Interviewer: The target is CheW from Holophagaceae, a coupling protein in bacterial chemotaxis.

Its sequence is: MTQFATFNVGDHLFGLDILRVREIIRVSSITPVPRSDAHLRGLINLRGQIVTILDLAVRLGQQARPVKDSSHIVILKHGAGAQDKGNGGGQDILGLLVDAIGDVVEADVALAEAPPANLSGAEERFLSGVLKTDAGLLVLLNLQELMTTG

The starting design, a 63-residue minibinder, is: SLMKDMRKFLFRMLKKYADLDDDKRGQIGELLSEFKGEGPRNPEELRALQAEYRRKFERIRNQ

Folding the sequences together gives this model.
């Protein structure tokens, strides 16, 4: 059984391994980056560290939309600690902009099924599976693919 | 299982305090990074650990 941190993006509940979550921030402001990819919402300064904010809705193929009162940023754990710091500076931190934070869901990842094609407009490479849970359908994110800059 | 309950508790605390300012969230993060010892061995230890962390988080919020 794996514990998933869950969050809403559009009409779907998405999740990732709870152990990958470092911090949760209620959104206040994000500094836009001119002429960047559409899924790059911008940057925030987190205690002197620059965090790149991925607009998860846009990354998953939805339309860009304004930040809501319920919007949050999920800051991910990354190997940017002291022992992993050889290059990369202070930009190793990634945050996911989501519409709302859900609850923790436990599910057996071995029961995951392949995601339907074009689920919510998302490319299949960004999804690692779909689970039927007590909380309804849980769509699992492929963090490795989400973090690619292509 | 008791460690899973503690993880769920800590996630709910991260969500609860997501609107705190950056310095306070940093202090909460430092407290969570210190949680690396043995997990609770029984429900009484779980409740005591949760109560300890609730007090620490509230102290940070009220600074």
């Amino acid at each position: 059984m794996t514990q998933f941190a869950t969050f809403n993006v559009g009409d779907h509940l998405f999740g990732l391994d709870i152990l990958r979550v470092r911090e949760i921030i209620r959104v206040s402001s994000i500094t836009p980056v001119p002429r960047s990819d559409a899924h790059l919402r911008g940057l925030i300064n987190l205690r002197g560290q620059i965090v790149t904010i991925l607009d998860l809705a846009v990354r998953l193929g939805q339309q860009a939309r304004p930040v809501k009162d319920s919007s949050h940023i999920v800051i991910l754990k990354h190997g940017a600690g002291a022992q992993d710091k050889g290059n990369g500076g202070g930009q190793d931190i990634l945050g996911l902009l989501v519409d709302a934070i859900g609850d923790v869901v436990e599910a057996d990842v071995a029961l995951a099924e392949a995601p339907p094609a074009n689920l919510s407009g998302a490319e299949e490479r960004f999804l690692s599976g779909v689970l039927k849970t007590d909380a309804g359908l849980l769509v699992l994110l492929n963090l490795q693919e989400l973090m690619t800059t292509g | 299982s008791l460690m899973k309950d503690m993880r769920k508790f800590l996630f709910r605390m991260l969500k609860k305090y997501a609107d705190l300012d950056d310095d306070k969230r940093g202090q909460i993060g430092e407290l969570l990074s210190e949680f690396k010892g043995e997990g609770p061995r029984n429900p009484e230890e779980l409740r005591a650990l949760q109560a300890e962390y609730r007090r620490k988080f509230e102290r940070i919020r009220n600074q």

Where does the binder sit?

Designer: It lies across several strands and nearby loops. The target offers a hydrophobic patch, including I24, I101 and V104, bordered by charged residues such as E23, R47 and E106. The binder meets it with helix 1, a loop and the start of helix 2. None of these binders has been made or assayed, so structures and outcomes alike are predictions. Each round is compared with the reference, the best design up to that point.

Interviewer: What does the binder mutation R25Q do?

Designer: Predicted affinity falls sharply. R25, on helix 2, forms a salt bridge with target E23 and rests against I25. Glutamine keeps the I25 contact but has no charge to pair with E23, which probably explains much of the loss. Binder D22 also loses contacts with target L46 and R47.

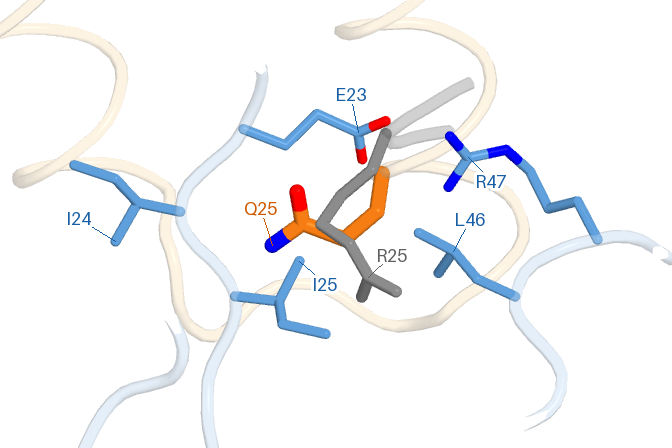
R25Q is shown near target E23, I25 and R47, with the old side chain gray, the new one orange and target residues blue. The close-ups each come from a single predicted structure, whose polar contacts are dashed; the description keeps to bonds found in a majority of the models.

Interviewer: How about K4E/A18E?

Designer: The pair is strongly disfavored by the calculation. Binder K4 hydrogen-bonds to target M1 and Q3, while A18, in the loop, nestles against target I24 and I25 and pairs its backbone with that of R26. The variant has no reliable placement. Glutamate may suit either site poorly, but the two effects cannot be separated.

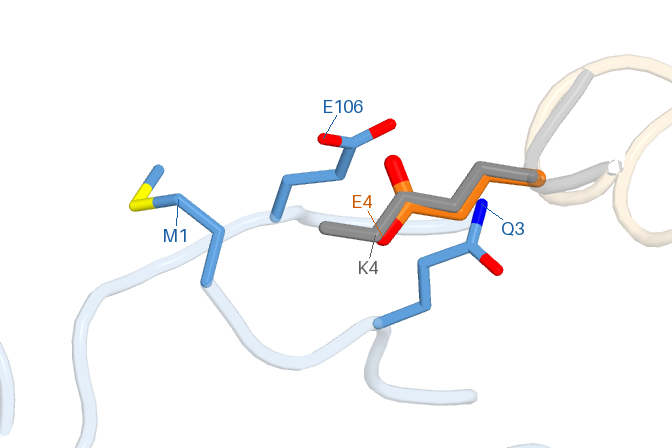
K4E is overlaid on the earlier pose, beside target M1, Q3 and E106.

Interviewer: And L14K?

Designer: That brings a large predicted loss. L14, on helix 1, lies against target I24, and with lysine the binder finds no dependable position. The likely cost is putting a charge where leucine covers a hydrophobic side chain.

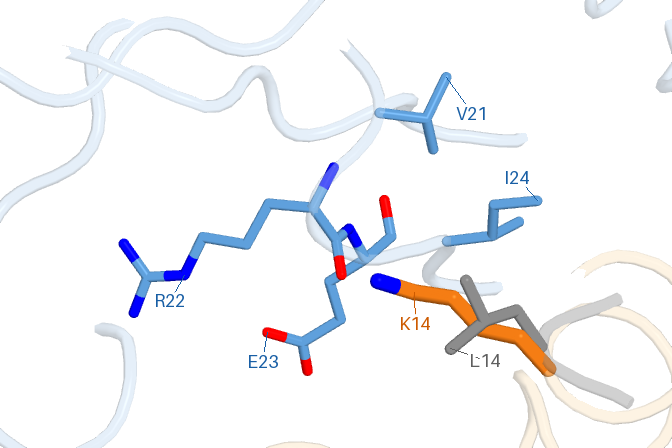
L14K is superimposed on the earlier pose, near target R22, E23 and I24.

Interviewer: What happens with D22E?

Designer: Predicted affinity falls steeply. Binder D22 engages target R47 through a salt bridge and hydrogen bonds involving both backbones, and also touches L46. Glutamate only grazes N45, L46 and R47. Since the charge is unchanged, the extra methylene appears to spoil a close fit.

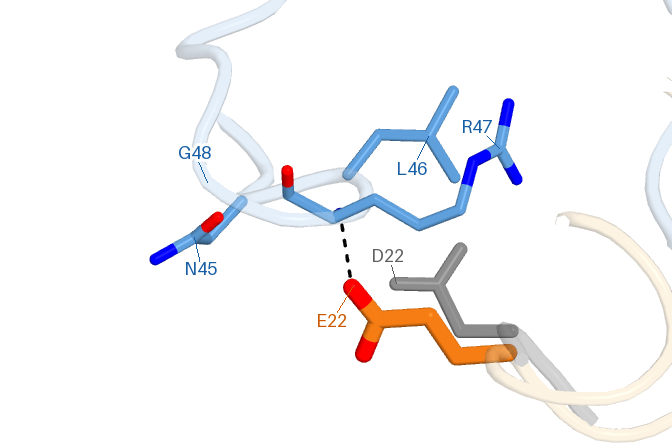
D22E is shown with target N45, L46 and R47.

Interviewer: What about K4M/K8R?

Designer: Predicted affinity rises, and this becomes the reference. On helix 1, M4 gives up lysine's hydrogen bond to target M1, keeps the Q3 contacts and adds packing against E106. R8 still touches target V104 and gains a salt bridge to E106, an interaction well suited to arginine's broad charged tip. This round alone cannot apportion the credit.

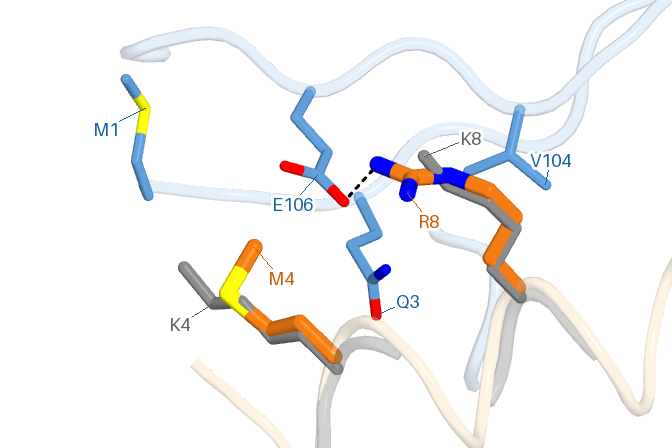
K4M/K8R appears beside target M1, Q3, V104 and E106.

Interviewer: How does G26E fare?

Designer: The predicted effect is negative. G26, on helix 2, hardly reaches target R47. Glutamate does pack against it, but binder D22 loses its contact with target L46 and its hydrogen bond to the R47 backbone. The added contact seems to disturb a more useful one.

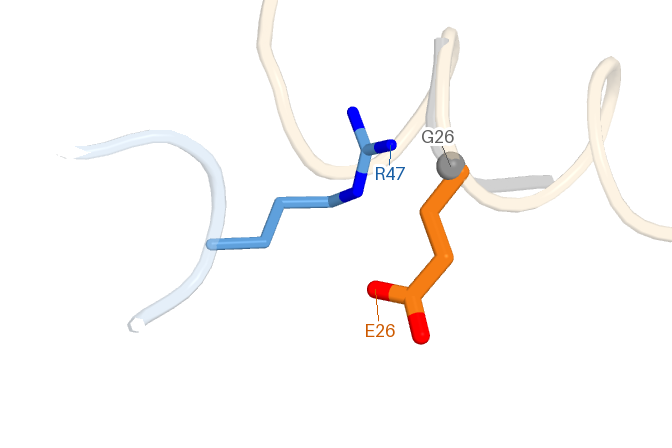
G26E is drawn with target R47.

Interviewer: And R12K/D22E?

Designer: The calculation disfavors it heavily. In this reference, R12 on helix 1 only brushes target D103, and lysine makes no lasting contact. E22 again gives up aspartate's bonds to target R47. Given its earlier result alone, D22E could account for the loss, leaving the effect of R12K unknown.

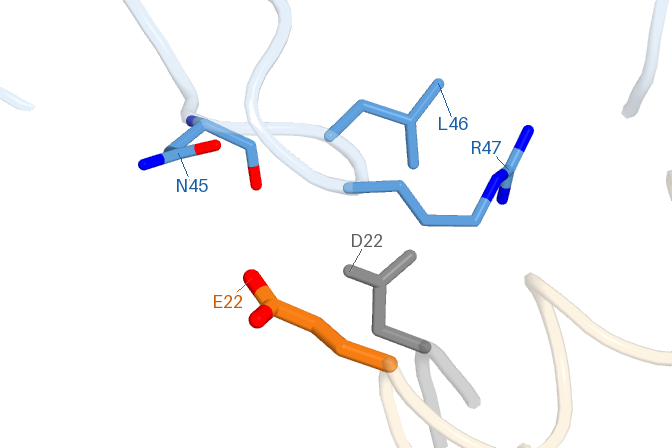
D22E is shown near target N45, L46 and R47.

Interviewer: What does M4Y do?

Designer: Predicted affinity falls. Tyrosine retains methionine's contacts with target Q3 and E106, and adds both packing against V104 and a hydrogen bond to its backbone. Binder R25 loses some packing against target E23, but the local contacts do not explain the result.

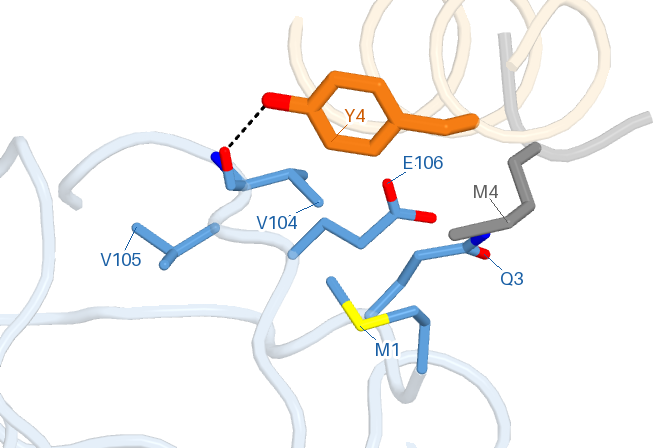
M4Y appears among target Q3, V104 and E106.

Interviewer: How about L10R?

Designer: It gives a predicted gain and is carried forward. L10, on helix 1, has no persistent target contact, whereas arginine reaches the backbone of target V21 and R22 and hydrogen-bonds there, despite the positive K77 nearby. Binder K15 also gains a hydrogen bond to the backbone of target G102. Either the new bonds or the replacement of a hydrophobic side chain could contribute.

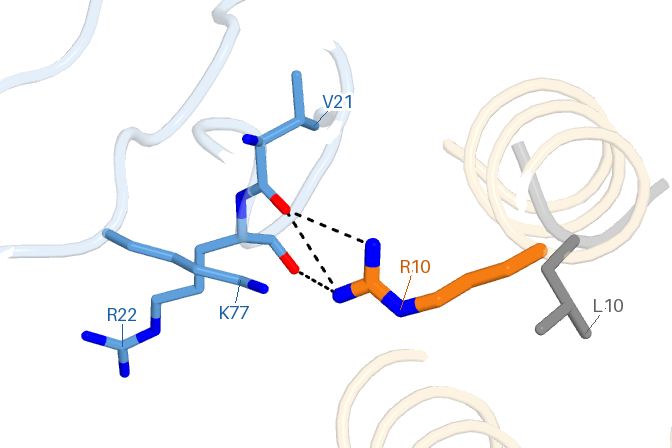
L10R is shown with target V21, R22 and K77.

Interviewer: What comes of D19F/D22G?

Designer: The predicted effect is strongly negative. Binder D19, in the loop, leans on target R26, which phenylalanine scarcely touches. Glycine at 22 keeps the backbone hydrogen bond to target R47 but has no side chain to pack there, and it may also loosen helix 2. Either mutation could be responsible.

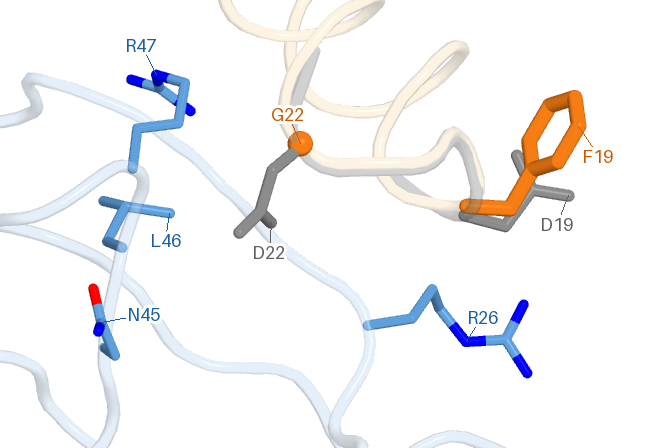
D19F/D22G is drawn near target R26, L46 and R47.

Interviewer: And R10I/A18L?

Designer: Predicted affinity falls a long way. Isoleucine cannot make arginine's hydrogen bonds to target V21 and R22, and leucine may be too bulky for alanine's place against I24 and I25, where the two backbones meet. With both mutations present and no trustworthy pose, the cause stays uncertain.

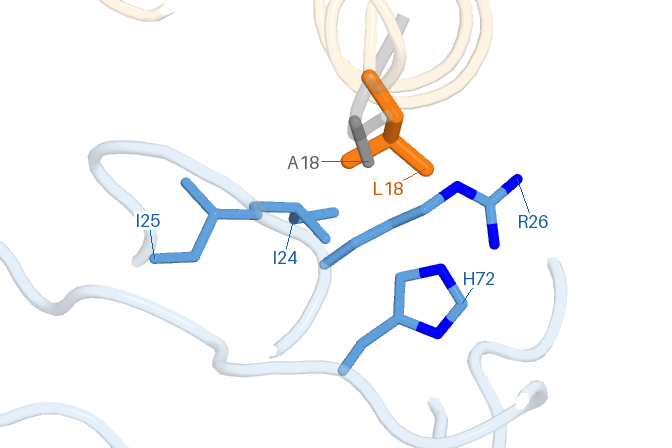
A18L is shown beside target I24, I25, R26 and H72.

Interviewer: What about K36M?

Designer: It is favored by the calculation and joins the reference. Neither lysine nor methionine at this helix 2 position keeps in contact with the target. Binder L14 gains packing against target E23, but that does not clearly explain the improvement. An indirect effect on the binder's fold is possible.

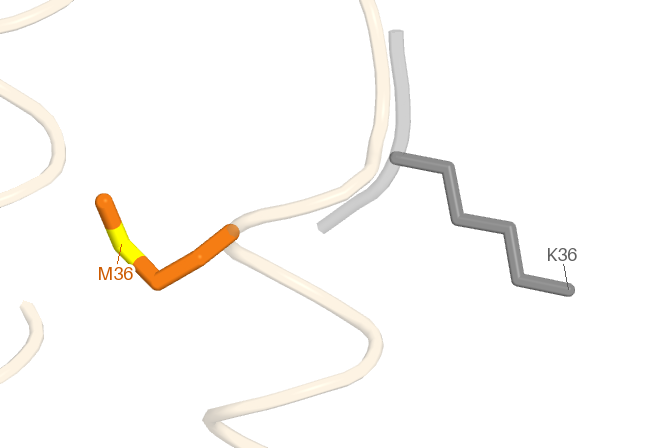
K36M is shown with the old binder laid onto the new pose and no target residue near enough to draw.

Interviewer: How does R10K compare?

Designer: Predicted affinity is about level, so R10 stays. Lysine loses the hydrogen bonds to target V21 and R22 while remaining near K77. Those bonds therefore look dispensable.

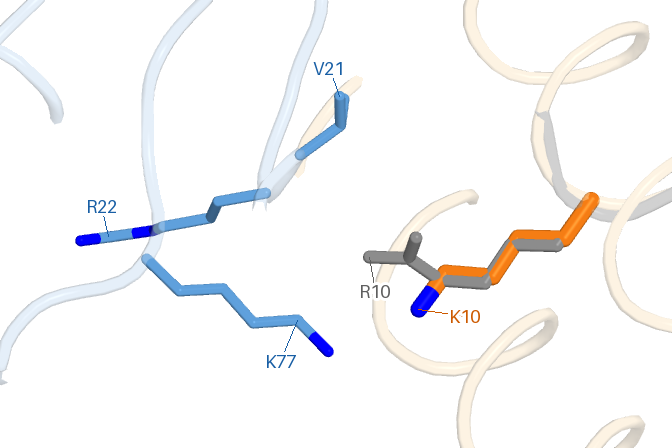
R10K appears near target V21, R22 and K77.

Interviewer: And M4K?

Designer: The predicted effect is roughly neutral, and M4 is retained. Lysine keeps the contacts with target Q3 and trades methionine's packing against M1 and E106 for a hydrogen bond and a salt bridge, respectively. Restoring the original residue at no evident cost suggests that K8R supplies the earlier paired gain, although the background now differs.

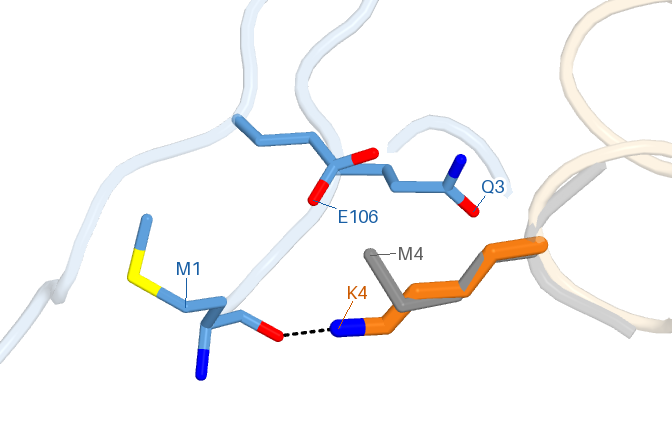
M4K is drawn with target M1, Q3 and E106.

Interviewer: What does F11D do?

Designer: There is a large predicted loss. F11, in the middle of helix 1, sits among target A5, I18, I24, I101, D103 and V104. With aspartate, no convincing complex emerges. A short, charged side chain presumably leaves this mostly hydrophobic patch unfilled and is costly to remove from water.

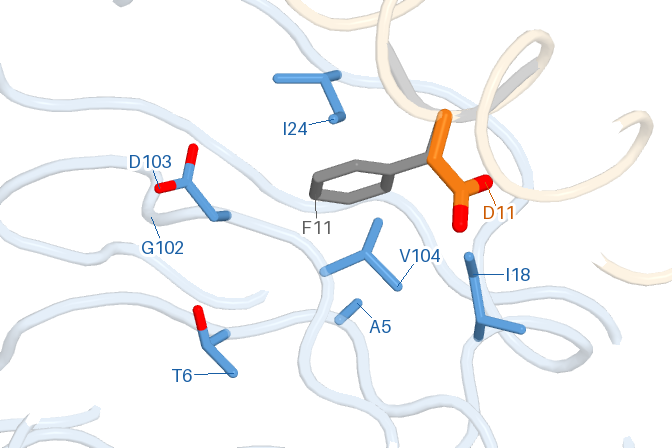
F11D is overlaid on the earlier pose, among target A5, I18, I24 and V104.

Interviewer: How about R8F/D22E?

Designer: The combination is disfavored by the calculation. F8 keeps the contact with target V104 but loses the E106 salt bridge. This time E22 preserves the hydrogen bonds and packing with target R47, though not the salt bridge, which may be why the loss is milder than in the other D22E rounds. Binder K15 also loses its hydrogen bond to target I101. Each mutation's share is unresolved.

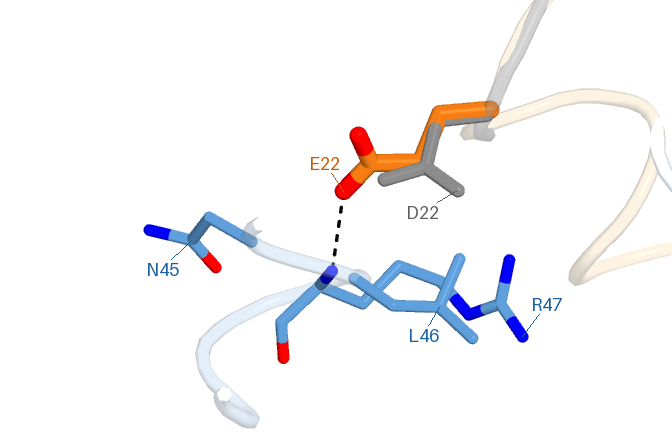
D22E appears beside target N45, L46 and R47.

Interviewer: What happens with R10E?

Designer: Predicted affinity is essentially unchanged, and the reference stands. Glutamate gives up the bonds to target V21 and R22 and makes no stable contact of its own. Since arginine, lysine and glutamate fare alike, the gain from L10R may come from replacing leucine with a polar residue, whatever its charge.

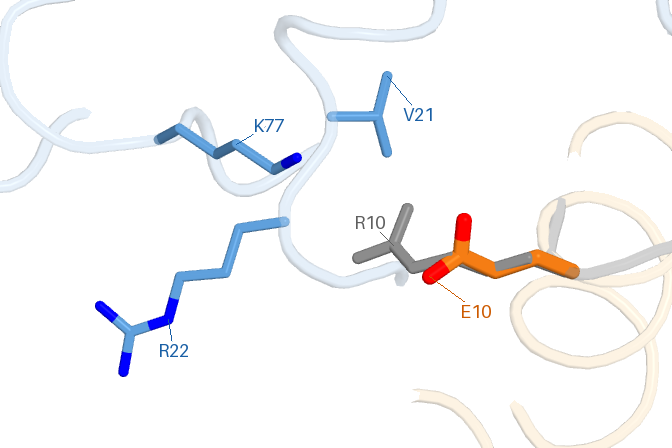
R10E is shown near target V21, R22 and K77.

Interviewer: And F11W/A18Y?

Designer: The calculation strongly disfavors it. Tryptophan enlarges the ring on the target's hydrophobic patch, and tyrosine puts a ring where alanine fits against I24 and I25. Crowding at either site is plausible, but the variant cannot be placed with confidence and neither mutation is isolated.

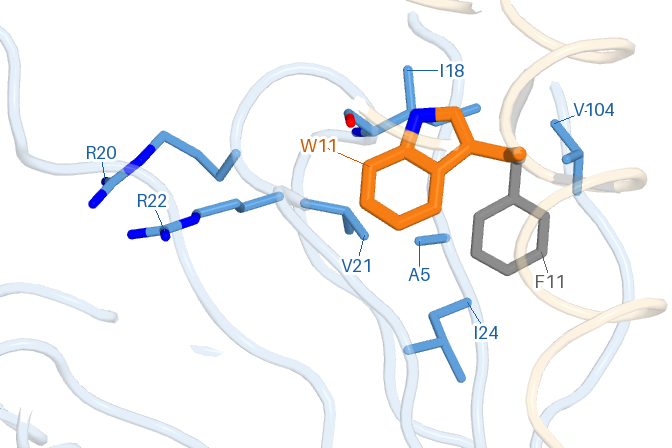
F11W is superimposed on the earlier pose, near target A5, I18, I24 and V104.

Interviewer: Which design is best overall?

Designer: The one carrying K4M/K8R/L10R/K36M. Its predicted affinity is far above that of the start, and its interface is modelled with confidence.

Its sequence is: SLMMDMRRFRFRMLKKYADLDDDKRGQIGELLSEFMGEGPRNPEELRALQAEYRRKFERIRNQ

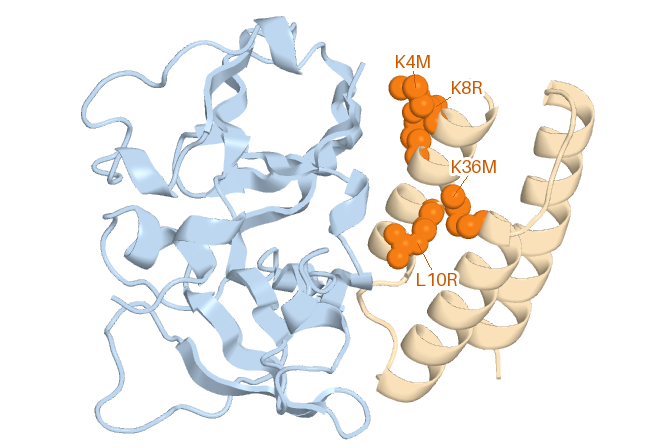
The whole final complex is shown with the target pale blue, the binder pale orange and side chains that differ from the start as orange spheres.

Interviewer: So what does this target want from a binder?

Designer: The predictions favor a hydrophobic center, with binder F11 on the patch around target I24, I101 and V104, and L14 alongside. They favor charged partners around it: R25 for target E23, the short D22 for target R47 and probably R8 for target E106. Alanine looks safest at binder position 18, where the backbones meet, although its larger replacements all come paired with other mutations.

Elsewhere on the binder, position 4 accepts the flexible methionine or lysine better than tyrosine, position 10 accepts long polar residues of either charge, and methionine is preferred to lysine at 36, away from the interface. The predictions argue against putting charge at 11 or 14, lengthening D22, neutralizing R25 or adding glutamate at 26 beside the R47 contact.